# A helical minibinder on the strands of a thioesterase domain

The starting design was a 74-residue helical minibinder, modelled lying across the strands of its target, a thioesterase domain-containing protein.

Target sequence: MDTHSADDSAVPPGWRKRALPGFAGLIGPLWVRKEDDGWAYGLLTTADHLNPAGVVHGGLLTALLDHGISAIAWEALGRRACVTVQLDTHFLAATREGQFLQVRGRVARATSSLVFMQGELSADGEVVATAVAVLKQVGPPRKTGGESAAGGPAAGKPAAGTPAE

Starting design: LTPMDLELVRMTLKLIRYHVDSGYGDPERVAELRRLEAAFAAGRVTPADASAAWELATELAEEAAAAGDTDFFH

Structure prediction before any mutation:
């Protein structure tokens, strides 16, 4: 999906554009950046993301949070696919067209079948929304023979739109 | 616990309640849910309580899957 409304000069240094399939591509393009403590996920907002009042739609913010949280969980679980079971979002401030939104998050806990996630969405250095989520691990069961550290990339395609370098 | 940790616990307790109301959970698990709900309402959730909530949610989700349910939201 080509929005043409974005001037990429508003994207900070170090971010890579990703043209992903599906819903991520529809709202996108998305951006990714590898950071010291994990990955960050970005979106440059356009007129197509606005609600009738002219601010960025809360559903767009929710979709970006879901994508980023899912991608962070995917990476932390050795690229095992997850699906969202619950996502609670707290909207703290309005956002506008032309802002570069950024999502970061962390795994609060991964159990045998669930993942408990936290995420924050920022614009211009301010947190404008937060989310907590429960994800369910799907796909083939993995053997966890005493070592749970993340291995190399999974053999198959990335799930949930998580970038591969 | 951070404010976001407490929000996760709240969400987790609602998920546990959903499973209990759907017929999963023995009396001990129901009592544990009630204890955790009381601790949350009183503002006294500890890190051990958060861990207990996450594990209870997991146990109930796995019990539902074993009973032939496809997903605890489908």
């Amino acid at each position: 999906m080509d929005t043409h409304s974005a001037d990429d000069s508003a994207v900070p240094p170090g971010w890579r554009k990703r043209a992903l399939p599906g819903f991520a591509g529809l709202i996108g393009p998305l951006w990714v950046r590898k950071e010291d403590d994990g990955w960050a996920y970005g979106l440059l907002t356009t007129a197509d993301h606005l609600n009738p009042a002219g601010v960025v739609h809360g559903g767009l913010l929710t979709a970006l949070l879901d994508h980023g949280i899912s991608a962070i969980a995917w990476e932390a679980l050795g690229r095992r696919a997850c699906v969202t079971v619950q996502l609670d979002t707290h909207f703290l401030a309005a956002t506008r067209e032309g802002q570069f939104l950024q999502v970061r998050g962390r795994v609060a806990r991964a159990t045998s079948s669930l993942v408990f996630m936290q995420g924050e969405l920022s614009a211009d250095g301010e947190v404008v929304a937060t989310a907590v989520a429960v994800l369910k691990q799907v796909g083939p069961p993995r053997k966890t023979g005493g070592e749970s550290a993340a291995g190399g990339p999974a053999a198959g395609k990335p799930a949930a739109g998580t970038p591969a370098e | 616990l951070t404010p976001m940790d407490l929000e996760l616990v709240r969400m987790t307790l609602k998920l546990i309640r959903y499973h209990v109301d759907s017929g999963y959970g023995d009396p001990e698990r129901v009592a544990e849910l009630r204890r955790l709900e009381a601790a949350f309402a009183a503002g006294r959730v500890t890190p051990a309580d958060a861990s207990a909530a996450w594990e209870l949610a997991t146990e109930l989700a796995e019990e539902a899957a074993a009973a032939g349910d496809t997903d605890f939201f489908h």

Helix 1 of the binder laid L8, M11 and T12 on a largely nonpolar target surface around F116, V132 and V134. Helix 3 set W54 against target R109 and F116, and made polar contacts with R109 and the loop from T111 to S113. In the binder's tail, F72 and F73 rested on target V85.

All structures and outcomes here were computed rather than measured, with each effect judged by comparing how a model rated the predicted interfaces.

## The surface around target F116 and V132

The first variant, W54Y, changed the binder tryptophan lying against target R109 and F116. It ranked far better than the start and was carried forward. Tyrosine touched the same residues, so the contacts did not explain the gain, though its smaller ring may have fitted more comfortably.

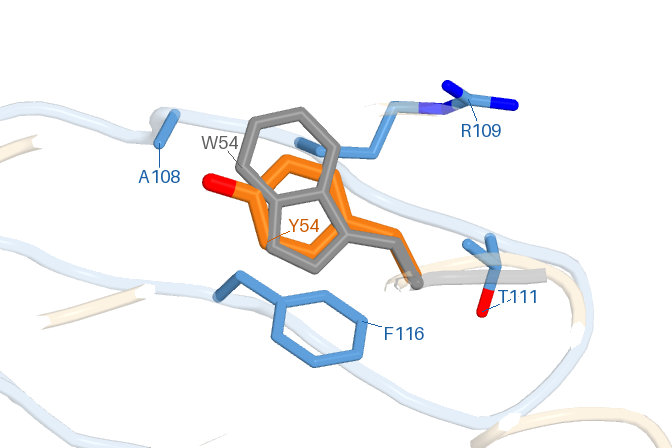
Binder mutation W54Y beside target R109 and F116, with the old side chain gray, the new one orange and target residues blue. Throughout, dashed lines are the polar contacts of just the one model drawn; the text counts only contacts that most of the models share.

M11Y replaced a methionine that stretched across target Q86, D88 and V132 to V134. By the model, this variant was far less likely to bind than the best design so far. It could not be placed reliably, perhaps because a rigid ring needed more room than the flexible methionine.

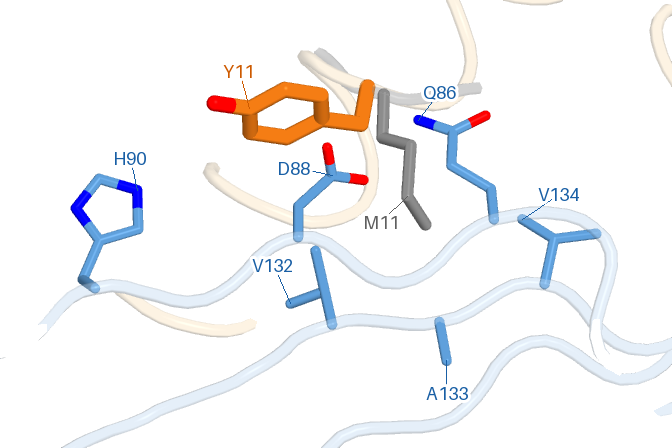
M11Y near target Q86, D88, V132 and V134.

In E7M+Y54E, the old glutamate had touched target V132, and the tyrosine target R109 and F116. The pair ranked far lower, and its position on the target was uncertain. Trading a ring for a charge beside F116 was a plausible cause, although E7M may have contributed.

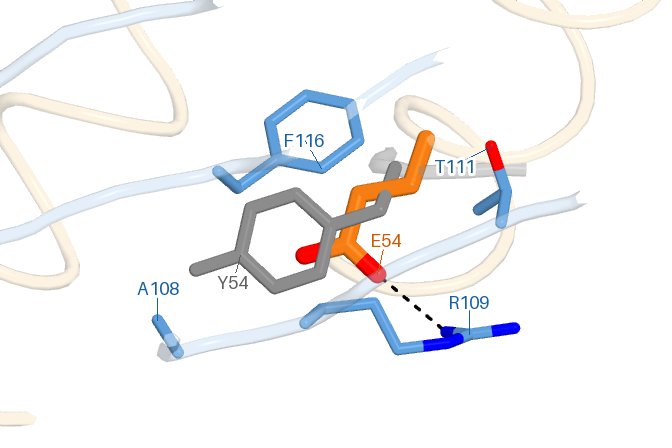
Y54E with target R109, T111 and F116.

Next came L8F+F73V, altering the leucine nestled among target F116, Q118 and V132 and a tail phenylalanine on target V85. The variant ranked far worse, with no dependable arrangement to inspect. A ring at binder position 8 may have crowded the strands, but its effect could not be separated from the tail change.

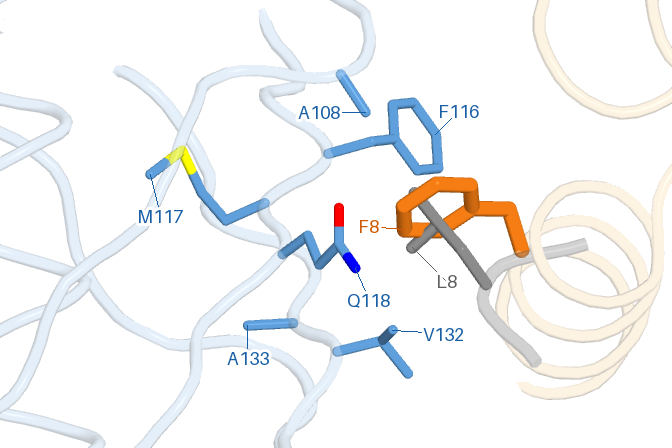
L8F among target F116, Q118 and V132.

L8R+E55V changed that same leucine along with a glutamate that formed a salt bridge to target R109. Binding became far less likely, by the model, which settled on no convincing complex. Burying arginine in a nonpolar site is usually costly and may have been so here, alongside the removal of the salt bridge.

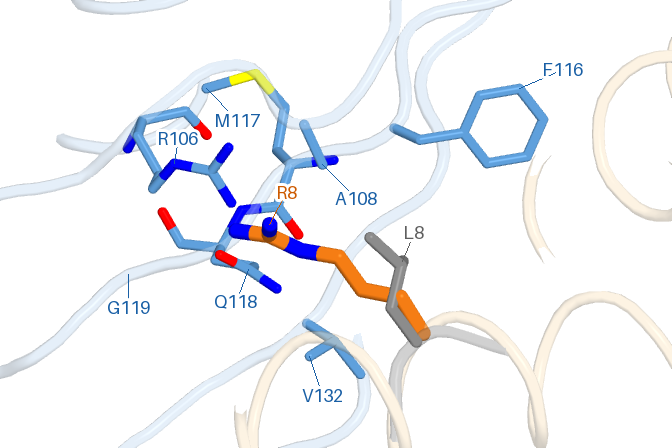
L8R, laid onto the earlier design's pose, near target F116, Q118 and V132.

M11A+A65E shortened the methionine spanning target Q86, D88 and V132 to V134, and put an acid where alanine had made no lasting contact. This variant ranked better, and both mutations joined W54Y. Binder A11 made a backbone hydrogen bond to target Q86, and E65 formed a salt bridge with target K136. Binder K14, L15 and A57 gained contacts with target D88, V134 and F116, respectively, while E7 left V132. Closer seating of helix 1, the new charge pair, or both could have helped.

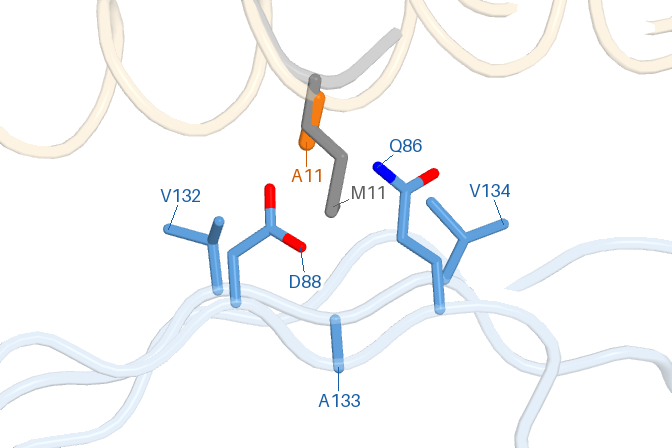
M11A opposite target Q86, D88 and V134.

L8Q+Y54D put polar groups in place of the leucine on target F116, Q118 and V132 and the tyrosine on R109 and F116. It ranked far below the best design so far. Yet binder Q8 hydrogen-bonded to the backbone of target M117 and A133, and D54 paired with target R109, while binder A57 lost F116. The new polar bonds apparently could not repay the loss of nonpolar cover.

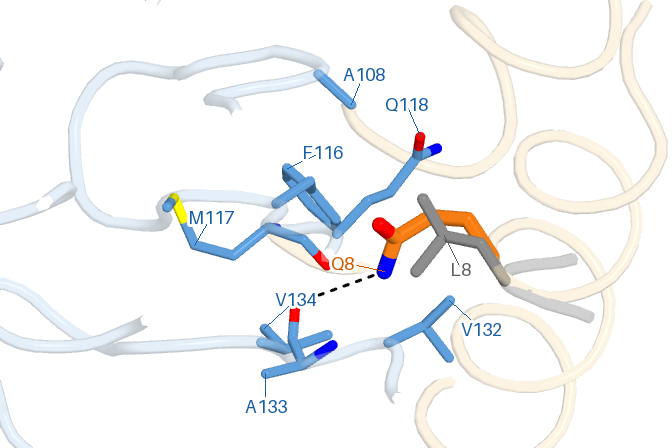
L8Q with target F116, M117, V132 and A133.

Y54I+E65Y exchanged the tyrosine on target R109 and F116 and the glutamate paired with target K136. The ranking was far worse. Both new side chains reached the same partners, but the salt bridge was gone. Binder E7 gained target H90 and V132, whereas binder L8, S51 and A57 lost Q118, R109 and F116, respectively. Losing the flat ring at 54, the charge at 65, or both may have unsettled the fit.

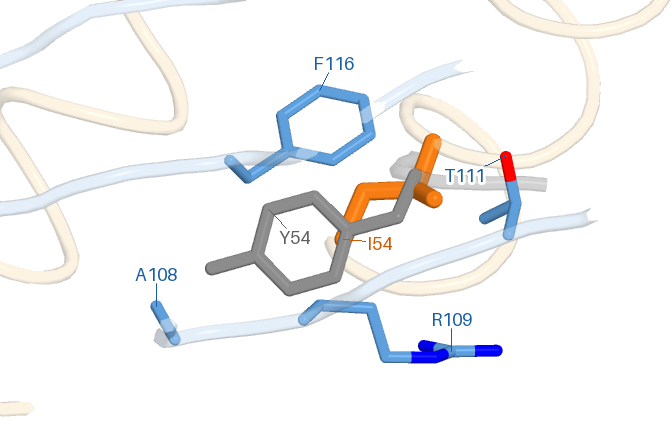
Y54I against target R109 and F116.

## The binder's tail and the strand around target V85

F73M changed a tail residue that by then had no consistent target contact. It ranked higher and was kept. Methionine lay against target V83 and K136, binder H74 met target T84 and formed a backbone-to-backbone hydrogen bond with it, and binder T58 reached target L114. The flexible side chain probably let the tail settle along the strand.

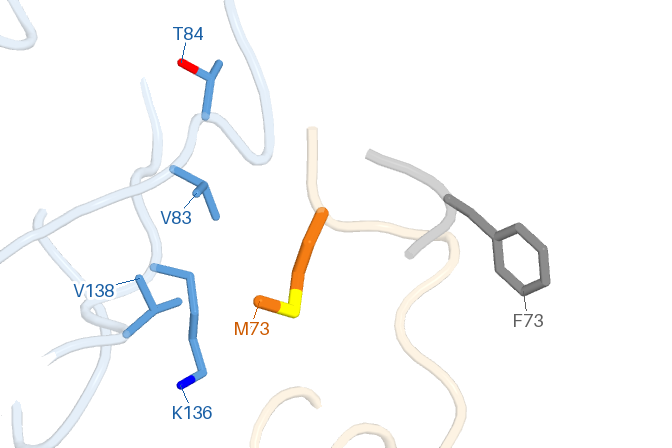
F73M near target V83, T84 and K136, with the old binder laid onto the new pose.

S51D+H74Q replaced a serine hydrogen-bonded to target R109 and the histidine on target T84 and V85. The ranking hardly moved, and neither mutation was retained. Binder D51 made a salt bridge to R109, while Q74 kept only the backbone bond to T84, suggesting that this bond did not require histidine.

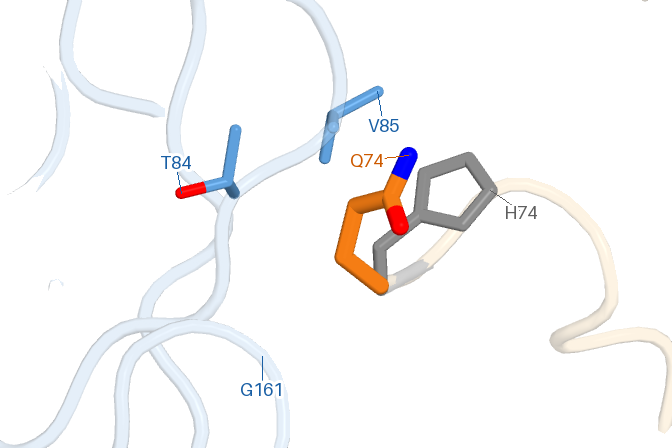
H74Q beside target T84 and V85.

Before E7T+A61L, the glutamate only grazed target H90 and V132, and the alanine touched target L114. The variant ranked about the same and was set aside. Binder T7 met V132 and L61 spanned target V85 and L114, but binder H74 lost V85, so small gains and losses may have cancelled.

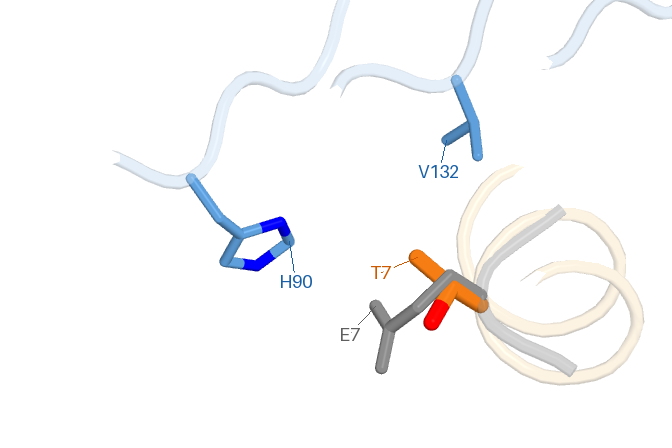
E7T near target H90 and V132.

L15V+A61V trimmed the leucine on target V85 and V134 and enlarged the alanine on target L114. The model judged it more likely to bind, and it became the best design so far. Both valines kept those partners, with V15 adding target Q86 and V61 adding target K136. Binder K14 also reached Q86, although A11 lost its hydrogen bond there and H74 no longer nestled against target T84. Redistributing bulk may have improved the fit, but neither mutation was tested alone.

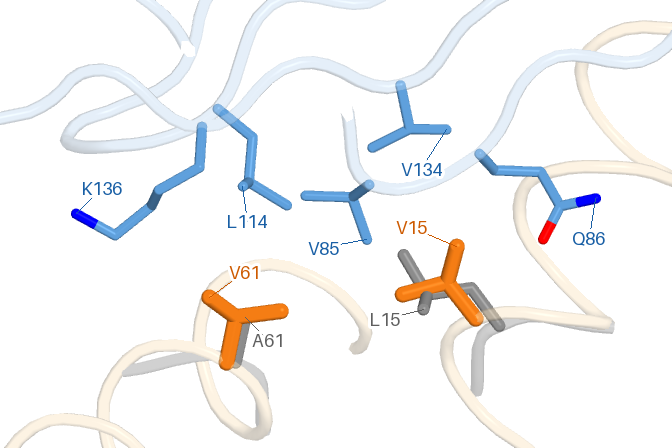
L15V+A61V with target V85, Q86, L114, V134 and K136.

## The helix faces and the rim

E28R reversed a charge on helix 2, at a position with no steady target partner. It ranked level with the best design so far and was not kept. Arginine found no partner either, presumably because it lay too far from the interface.

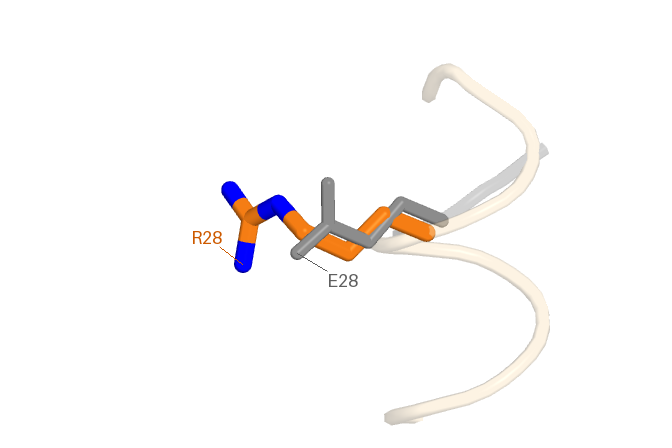
E28R, with no target residue close enough to be drawn.

T12F enlarged the threonine resting on target F116. This variant ranked far lower, and the model could not dock it with confidence. The likely reason was too little space for another ring between the helix and the strands.

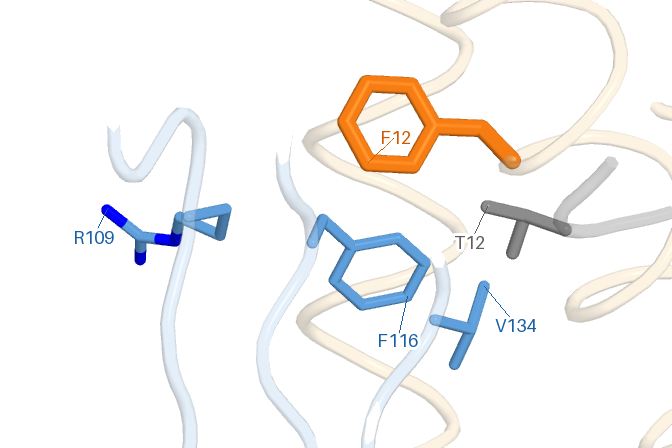
T12F near target R109, F116 and V134.

E55D shortened the acid paired with target R109. By the model, binding was about as likely as before, so glutamate stayed. Aspartate preserved the salt bridge, perhaps because the long arginine could adapt to either length.

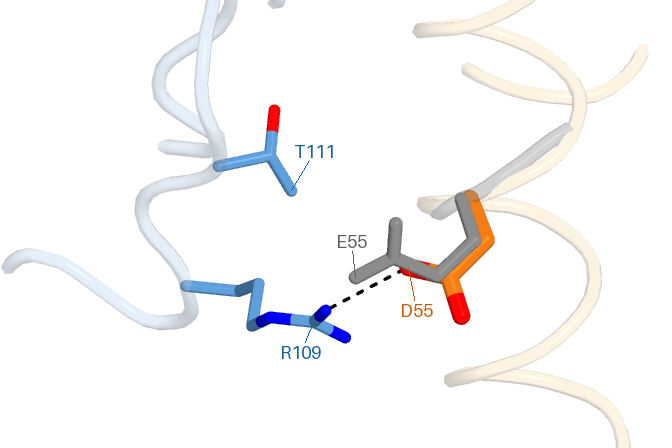
E55D beside target R109 and T111.

With F72H, the tail phenylalanine on target V85 became more polar. The ranking was essentially unchanged, and phenylalanine remained. Histidine held no stable contact and binder M73 slipped off target V83, which suggested that these particular contacts contributed little.

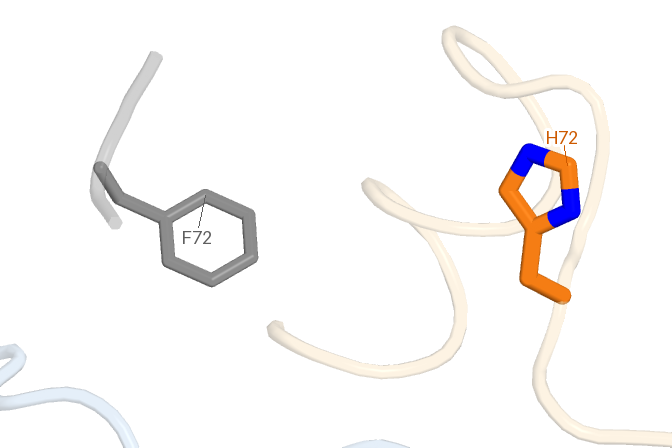
F72H, with the old binder laid onto the new pose and no target residue near enough to draw.

K14N+V61Y replaced the lysine that touched target Q86 and paired with D88, and the valine on target L114 and K136. It ranked worse. Binder N14 only brushed those partners, while Y61 added target V85 and A57 gained target F116. Binder V15, T58 and M73 lost V85, L114 and V83, respectively. The missing salt bridge, a bulky ring displacing its neighbours, or both may have been responsible.

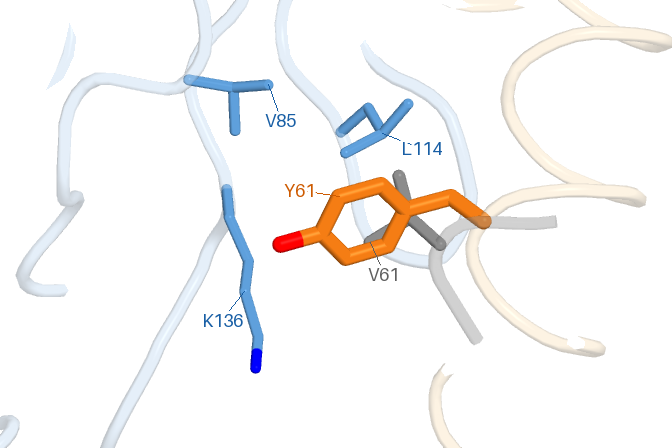
V61Y among target V85, L114 and K136.

E55Y put a ring in place of the glutamate paired with target R109. It ranked neither appreciably higher nor lower and was not adopted. Tyrosine leaned on target T111 instead, so the salt bridge seemed dispensable, or at least replaceable.

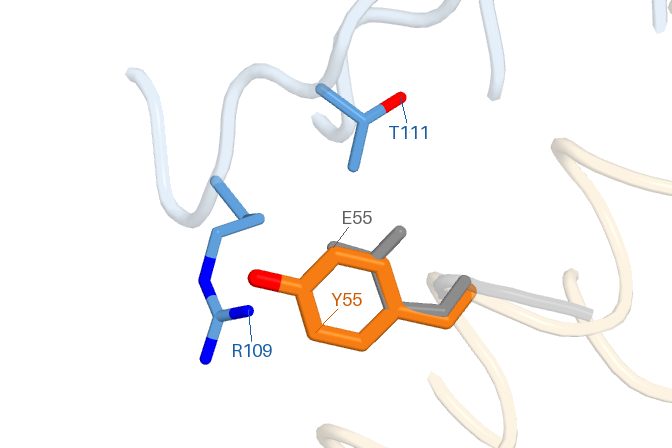
E55Y with target R109 and T111.

## The whole interface

The best design overall carried M11A+L15V+W54Y+A61V+A65E+F73M. It ranked far better than the start, and its interface was predicted with confidence.

Final design: LTPMDLELVRATLKVIRYHVDSGYGDPERVAELRRLEAAFAAGRVTPADASAAYELATELVEEAEAAGDTDFMH

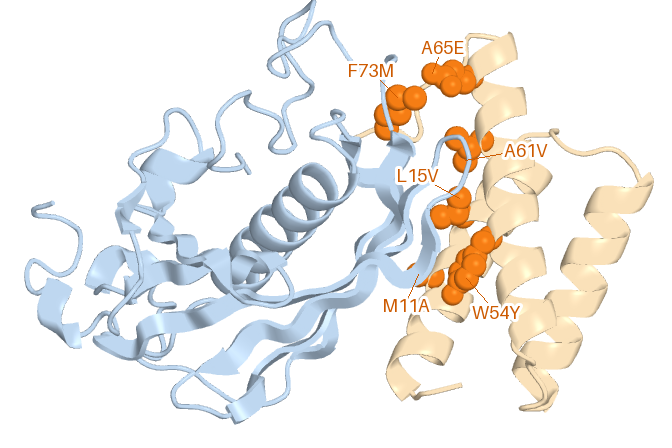
The final complex, with the target pale blue, the binder pale orange and side chains that differ from the start as orange spheres.

The predictions favored closely fitted, uncharged side chains over target F116: leucine at binder position 8, a small residue such as threonine at 12, and tyrosine at 54. They also favored compact residues at binder positions 11, 15 and 61, although that evidence came from paired mutations.

Around this core, the preferred designs had binder K14 facing target D88 and E65 facing target K136, though neither charge was tested alone. A flexible methionine at 73 suited the tail, whose backbone then bonded to target T84. Binder positions 28, 55 and 72 tolerated the substitutions tried.

The changes to avoid, by the model, were aromatic rings at binder positions 11 and 12 and, on paired evidence, a ring or polar group at 8 and an acid or isoleucine at 54. Near target F116, the predictions favored a snug, largely nonpolar fit over additional polar bonds.